Researcher: How does a nanobody grip a helical surface where a few hydrophobic side chains lie among charged residues and glutamines? That is the problem posed by this site on an ArpU family transcriptional regulator from Bacillales.

The target sequence is: MMALELDKGEQLELFPSASKEDIQEAKKRLNQYHKCQAVIAEFERRGLETLSIQQSAVYDQLKNRALDLSSAINLIIDVEVKEIIKYRYVEGNKHAVTVDHFAEMMDDRTVERKLQKGIESVAESLKIMTVK

The starting nanobody is: QVQLAESGGGLVQPGGSLRLSCSASGGIFEIFAMGWYRQAPGKQRELVASIDFVIGDLTNYADSVKGRFTISRDNVEKRVYLEMNNLKPEDTAVYYCNALDVRSEYWGQGTQVTVSS

The predicted pose of the binder on its target:
Amino acid sequence: MMALELDKGEQLELFPSASKEDIQEAKKRLNQYHKCQAVIAEFERRGLETLSIQQSAVYDQLKNRALDLSSAINLIIDVEVKEIIKYRYVEGNKHAVTVDHFAEMMDDRTVERKLQKGIESVAESLKIMTVK
Amino acid sequence: QVQLAESGGGLVQPGGSLRLSCSASGGIFEIFAMGWYRQAPGKQRELVASIDFVIGDLTNYADSVKGRFTISRDNVEKRVYLEMNNLKPEDTAVYYCNALDVRSEYWGQGTQVTVSS
């Protein structure tokens, strides 16, 4: 008797909503995220009441942009994909360091594939958030 | 410290266009944002447009210039541009370049924009 193999454990997508351009934009924002958070953290460390009107305006814009991106990361369904994305872009580790870090658990190609899948998930989520 | 060099002001008829440029030089700390403010005689200095240097596309515009003015930046040269279209007499003012770092804000010496009917 042949055992039925569950193919992926992943949800089938009715339609991918992110274009190639959406994915490139998501990757750009992911690459900027760690620096963006560092600036936000420094303003918060100083105390928001100490900021000039102009610094406050920059803080608000950076904060709003970072919140959307962090939400998109949190919406990643696959736990391993999410952890790889967080290590790469939230903790600010370079690509090669990220691949090496996870290579103890999976091969390099699998890490690369999960990184790409995570970027695609973020791109889709950002697109949905900006439809308003 | 940080020095700002402005250019591009002048006299123009209503409905006309001008392009302002400003570059930042000197200073120890990274510039996080640059922008333009203006001051007409007898009025307070007001924001016209600003753009960030962290992400590079976070902009802020005064309501009175939205759709007519566009701010842009050059990351490498720490330079900001203001394209001003469909100019109105109400846009007449001295325009000041502004830059922000972690410690301070910096101002240019101003460039006159005059929209005469």

Modeller: It has to cover the nonpolar patches while leaving polar groups with partners or water. All structures and binding outcomes here are computer predictions, not measurements. Numbering runs sequentially along each chain, without an antibody scheme.

At the start, the binder's CDR1 pairs E30 with target K35, CDR2 lies against target L62 and R65, and CDR3 reaches target Q54, Q55, E42 and R46. Each step is compared with the parent sequence, the best design so far.

Researcher: What does E105H do in CDR3?

Modeller: It scores below the parent sequence. Binder E105 only grazes target S52 and Q54, and the histidine variant cannot be placed reliably, so the contacts leave the loss unexplained.

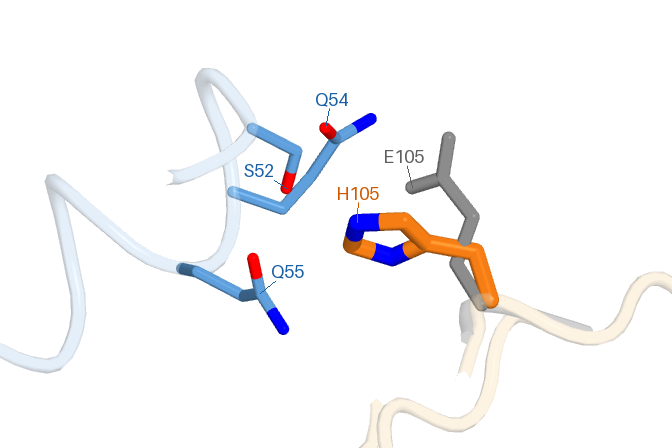
E105H overlaid on the earlier pose, with the old side chain gray, the new one orange, and target S52, Q54 and Q55 blue. These views use one predicted model apiece and draw its polar contacts as dashes; the text counts only contacts that most of the models share.

Researcher: And D57L/L58Y/T59S in CDR2?

Modeller: Computed binding goes down. In the parent sequence, D57 forms a salt bridge with target R65, L58 rests on target Q61, L62 and R65, and T59 has a backbone hydrogen bond with target Q61. The variant's pose is uncertain. Tyrosine may fit poorly, but no single replacement can be blamed.

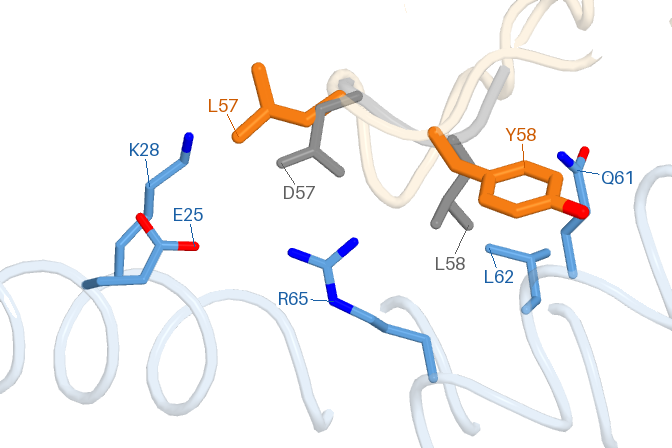
L58Y and D57L overlaid on the earlier pose, with target E25, K28, Q61, L62 and R65.

Researcher: How does F32E/D52L/L58I fare, across CDR1 and CDR2?

Modeller: The modelled interface improves, and this becomes the parent sequence. Binder D52 hardly reaches target L62, whereas L52 packs against Q61 and L62. Binder E32 keeps the contact with target V39, and I58 retains only target R65. Elsewhere, binder G56 gains a backbone hydrogen bond to target Q32, while D57 loses both its bridge to target R65 and its unfavorable proximity to E25. Leucine plausibly suits a hydrophobic neighbor better than aspartate, though its share is not isolated.

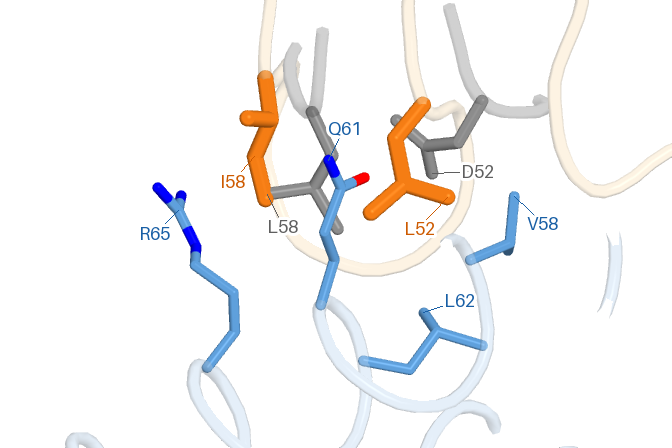
L58I and D52L with target V58, Q61, L62 and R65.

Researcher: What about I55T in CDR2?

Modeller: It scores about level, so isoleucine stays. Binder I55 packs against target R29, C36 and R65, with backbone hydrogen bonds to Q32 and R65. Threonine has just a hydrogen bond to R65. New contacts, from binder L52 to target V58 and binder N60 to target Q61, may compensate.

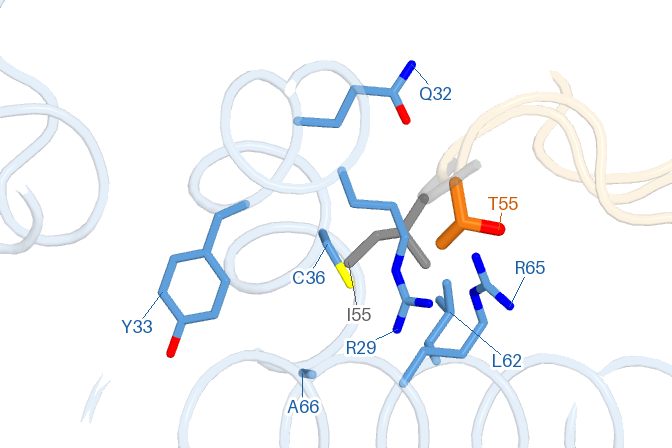
I55T among target R29, Q32, C36 and R65.

Researcher: What follows from E30D/E32W in CDR1?

Modeller: Computed binding goes down sharply. In the parent sequence, E30 pairs with target K35 and E32 lies on target V39, but the variant has no dependable placement. Either the shorter acid or the bulky tryptophan could be responsible on this evidence.

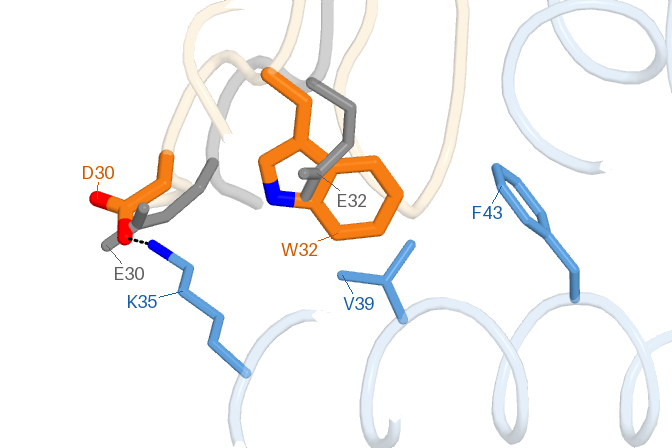
E32W and E30D with target K35, V39 and F43.

Researcher: And I58M/L100D, in CDR2 and CDR3?

Modeller: That scores far below the parent sequence. Binder I58 contacts target R65, and L100 nestles against target Q54, Q55 and V58. The new arrangement is unresolved. Burying aspartate in leucine's place would probably be costly, although methionine may contribute.

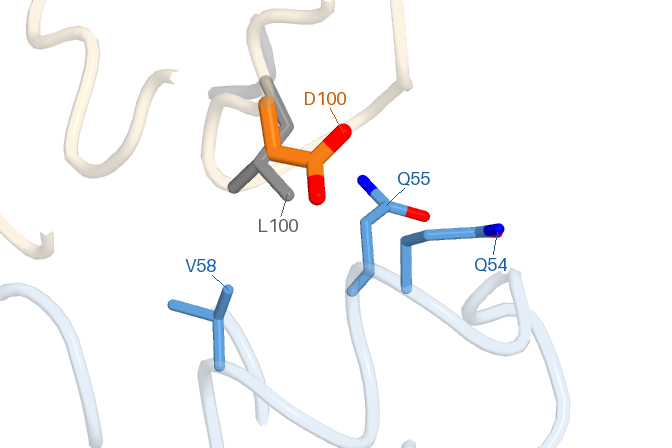
L100D overlaid on the earlier pose, with target Q54, Q55 and V58.

Researcher: What does L100A do alone?

Modeller: The modelled interface deteriorates severely, leaving no trustworthy pose. Alanine adds no charge, but is probably too short to fill the space against target Q54, Q55 and V58. This suggests that leucine's nonpolar bulk anchors CDR3.

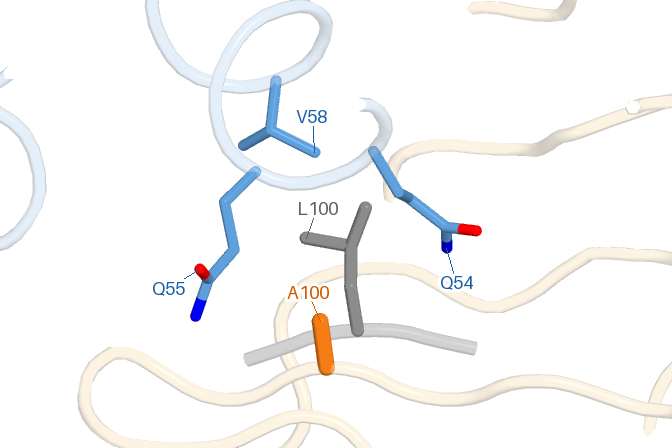
L100A with target Q54, Q55 and V58.

Researcher: How about E105L in CDR3?

Modeller: Computed binding goes down. In this parent sequence, E105 hydrogen bonds to target S52 and lies against Q54. Leucine keeps the packing, but its side chain cannot accept a hydrogen bond, and a new bond from binder N60 to target Q61 does not rescue it. With the histidine result, this suggests a preference for an acid here.

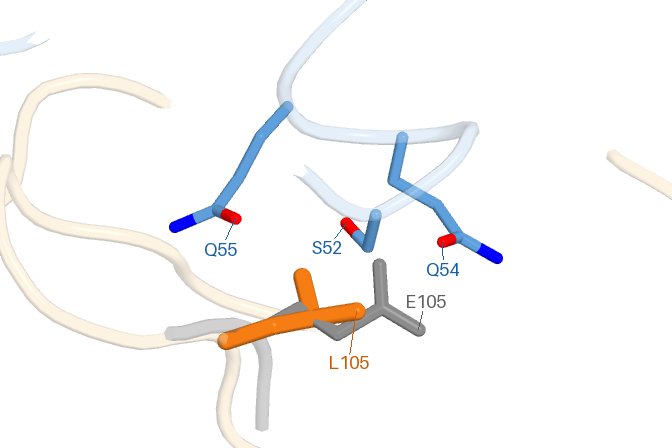
E105L with target S52, Q54 and Q55.

Researcher: And S104G/E105K in the same loop?

Modeller: It scores far below the parent sequence. Binder S104 only brushes target Q55, while E105 supplies the bond to target S52. The variant's contacts cannot be assigned reliably. Lysine reverses the charge and glycine may loosen the loop, so either could matter.

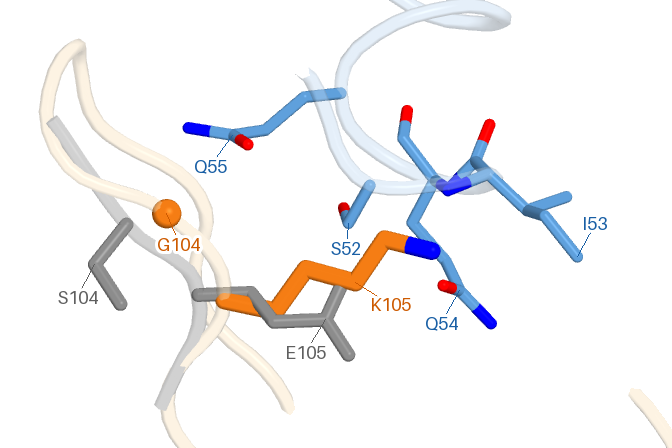
E105K and S104G overlaid on the earlier pose, with target S52, I53, Q54 and Q55.

Researcher: What happens with E30L/R103K, in CDR1 and CDR3?

Modeller: The modelled interface deteriorates. Leucine gives up the salt bridge to target K35, while binder K103 lies against target R46 as arginine does. Binder I55 loses its backbone bond to target Q32, although Y37 and S104 gain contacts with target Q54 and Q55, respectively. Putting leucine beside a charged lysine may hurt, but this step does not separate the replacements.

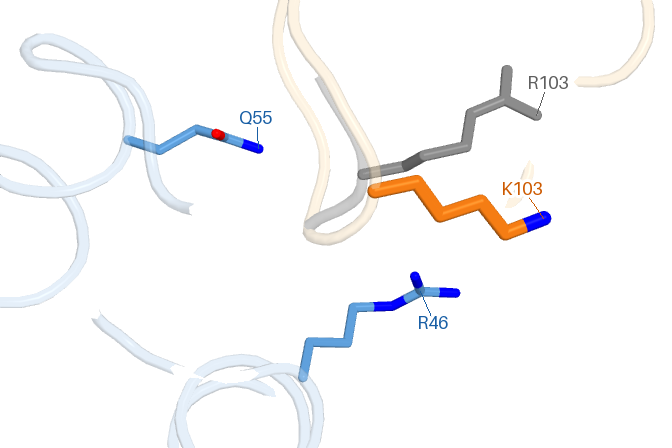
R103K with target R46 and Q55.

Researcher: What about L52Q/L100Y/V102Q, across CDR2 and CDR3?

Modeller: Computed binding goes down steeply, with no clear docking arrangement. In the parent sequence, L52 meets target Q61 and L62, L100 meets target Q54, Q55 and V58, and V102 packs against target E42 and F43. Exchanging these aliphatic side chains for amides and a large ring probably disrupts that packing, though their separate costs are unknown.

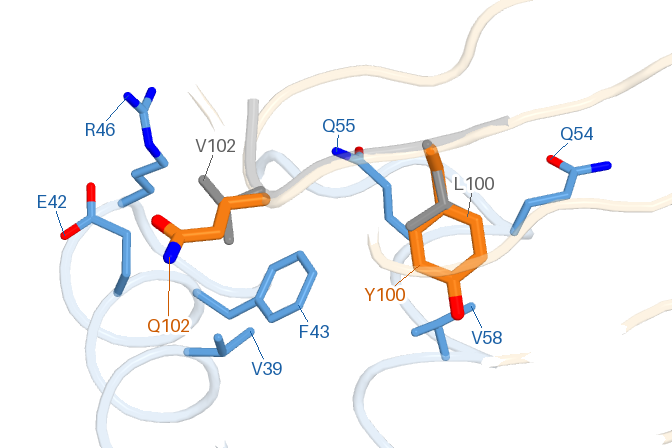
V102Q and L100Y overlaid on the earlier pose, with target E42, F43, Q54, Q55 and V58.

Researcher: And E30D by itself?

Modeller: Computed binding is essentially unchanged, and E30 stays. Aspartate preserves the salt bridge to target K35, so either acid seems to serve. That points to tryptophan, alone or in combination, as the likely problem in E30D/E32W.

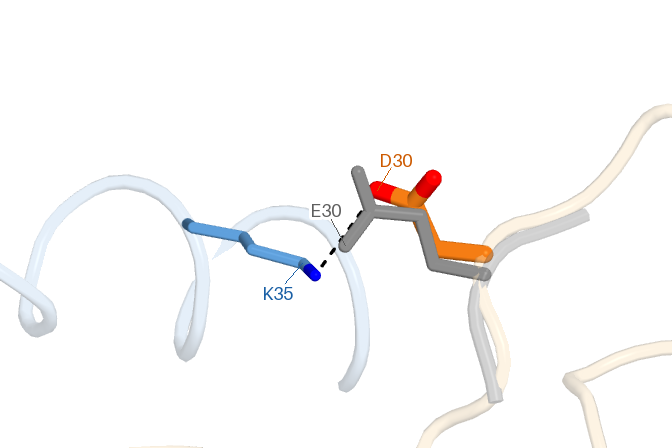
E30D with target K35.

Researcher: What does the neighboring replacement F29E do?

Modeller: It scores on a par with the parent sequence and is not kept. Binder F29 skims target R46, and E29 only skims target K35. Binder E30 loses its salt bridge, while I55 gains packing with target L69 and V102 with target R46. The bridge therefore appears dispensable, at least when other contacts form.

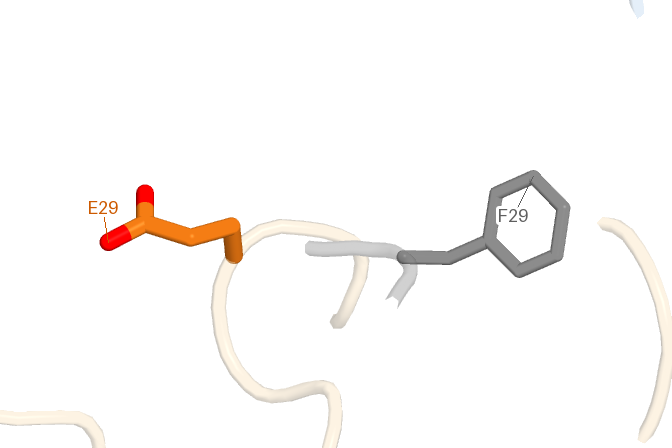
F29E, with the old binder overlaid on the new pose.

Researcher: How does V54I/R103Y fare, in CDR2 and CDR3?

Modeller: The modelled interface holds steady, so neither is carried forward. Binder V54 touches target C36 and L62, and isoleucine adds K35 and V39. Binder Y103 keeps the contact with target R46 and adds packing and a hydrogen bond to E42. Extra contacts alone evidently do not ensure better predicted binding.

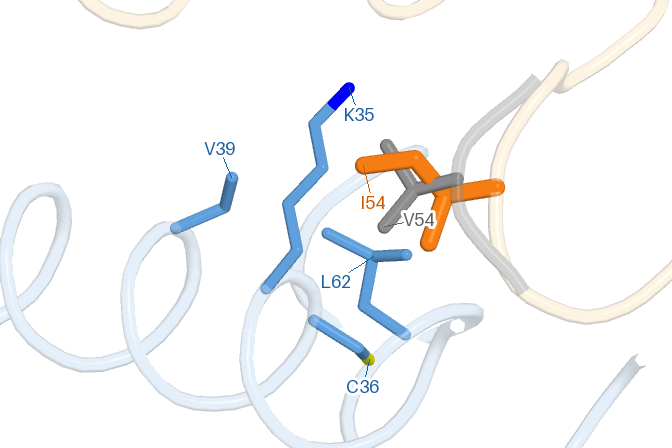
V54I with target K35, C36, V39 and L62.

Researcher: And F53W/E105D, in those same loops?

Modeller: It scores above the parent sequence and takes its place. The direct contacts do not explain why. Binder F53 grazes target Q32, W53 has no consistent partner, and D105 trades glutamate's hydrogen bond for faint contacts with target S52, Q54 and Q55. The benefit may be indirect, since binder D57 gains a salt bridge to target K28, L52 reaches target V58, and framework Y37 settles against target Q54.

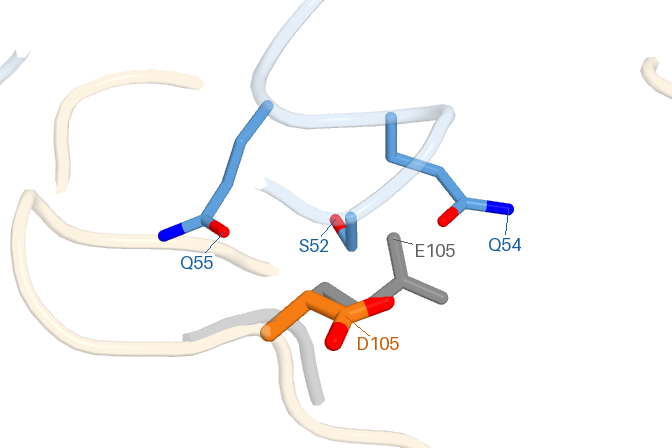
E105D with target S52, Q54 and Q55.

Researcher: What about G56S/D101T, also in CDR2 and CDR3?

Modeller: Computed binding goes down. Binder G56 has no stable contact in this parent sequence, and serine scarcely reaches target K28. Binder T101 retains aspartate's backbone bond to target Q55. These contacts offer no explanation, though losing glycine's flexibility or aspartate's charge might.

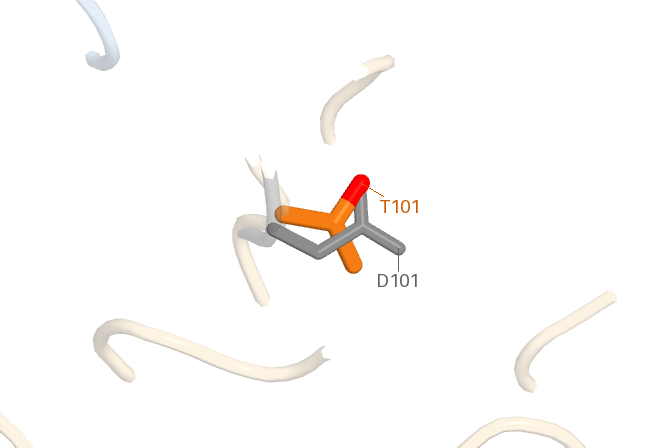
The binder's D101T replacement in close-up.

Researcher: What does V54L do in CDR2?

Modeller: Computed binding goes up, making this the parent sequence. Valine here contacts only target L62, whereas leucine spans K35, C36, V39 and L62. Nearby, binder W53 and I55 gain backbone bonds to target Q32 and R65, respectively, although L52 leaves target Q61 and I55 leaves target L62. Leucine probably fills this largely nonpolar patch better. Isoleucine reaches the same residues without a gain, so shape may matter, but that step has another parent sequence and a second replacement.

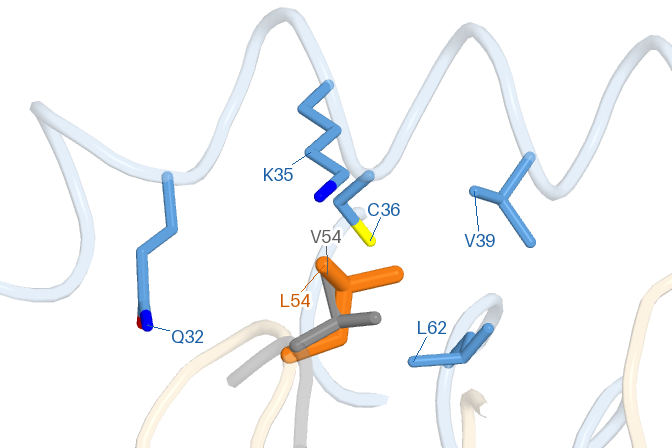
V54L with target Q32, K35, C36, V39 and L62.

Researcher: And D105G in CDR3?

Modeller: It scores below the parent sequence. Glycine loses aspartate's light contacts with target S52, Q54 and Q55, and binder framework residues Y37 and W107 both come away from target Q54. The acid may help hold this edge of the interface in position.

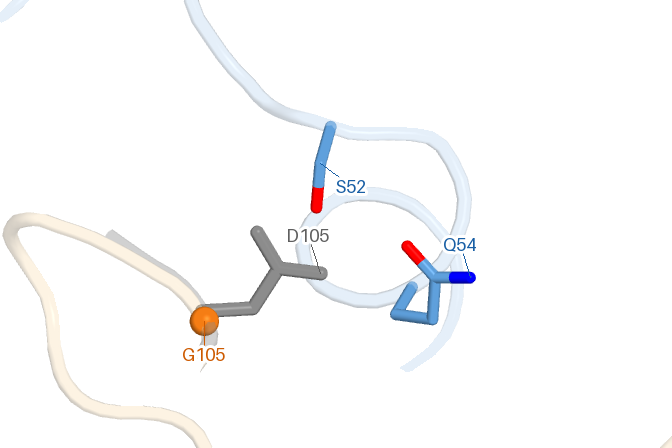
D105G with target S52 and Q54.

Researcher: Which design comes out best overall?

Modeller: The one carrying F32E/D52L/F53W/V54L/L58I/E105D. It scores far above the start, with moderate confidence in its predicted interface.

Its sequence is: QVQLAESGGGLVQPGGSLRLSCSASGGIFEIEAMGWYRQAPGKQRELVASILWLIGDITNYADSVKGRFTISRDNVEKRVYLEMNNLKPEDTAVYYCNALDVRSDYWGQGTQVTVSS

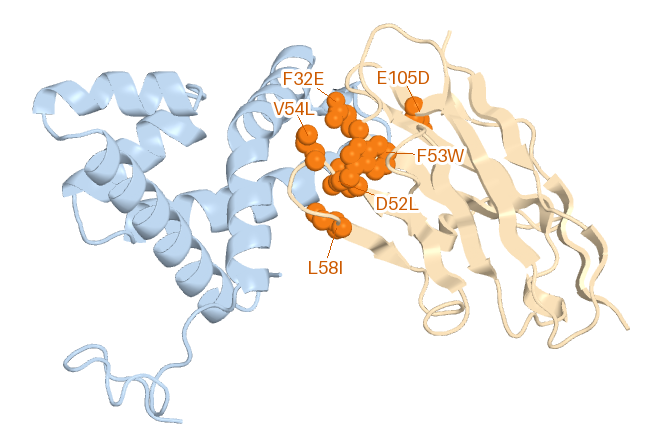
The whole final complex, with the target pale blue, the binder pale orange, and side chains that differ from the start as orange spheres.

Researcher: So what does this target want from a binder?

Modeller: The predictions favor aliphatic side chains against its helices. The clearest cases are binder L54, against target K35, C36, V39 and L62, and binder L100, against target Q54, Q55 and V58. Binder L52 on target V58 and L62, and binder V102 on target E42 and F43, fit the pattern, though only combined replacements test them. Binder I55 and I58 cover target R65, with threonine tolerated at 55.

Around that core, the predictions favor an acid at binder position 105 and accept either acid at 30, opposite target K35, while binder D57 pairs with target K28. They argue against shrinking binder L100 or putting histidine, leucine or glycine at 105. Less directly, they also disfavor tryptophan at binder position 32, lysine at 105, and polar replacements at 52, 100 and 102.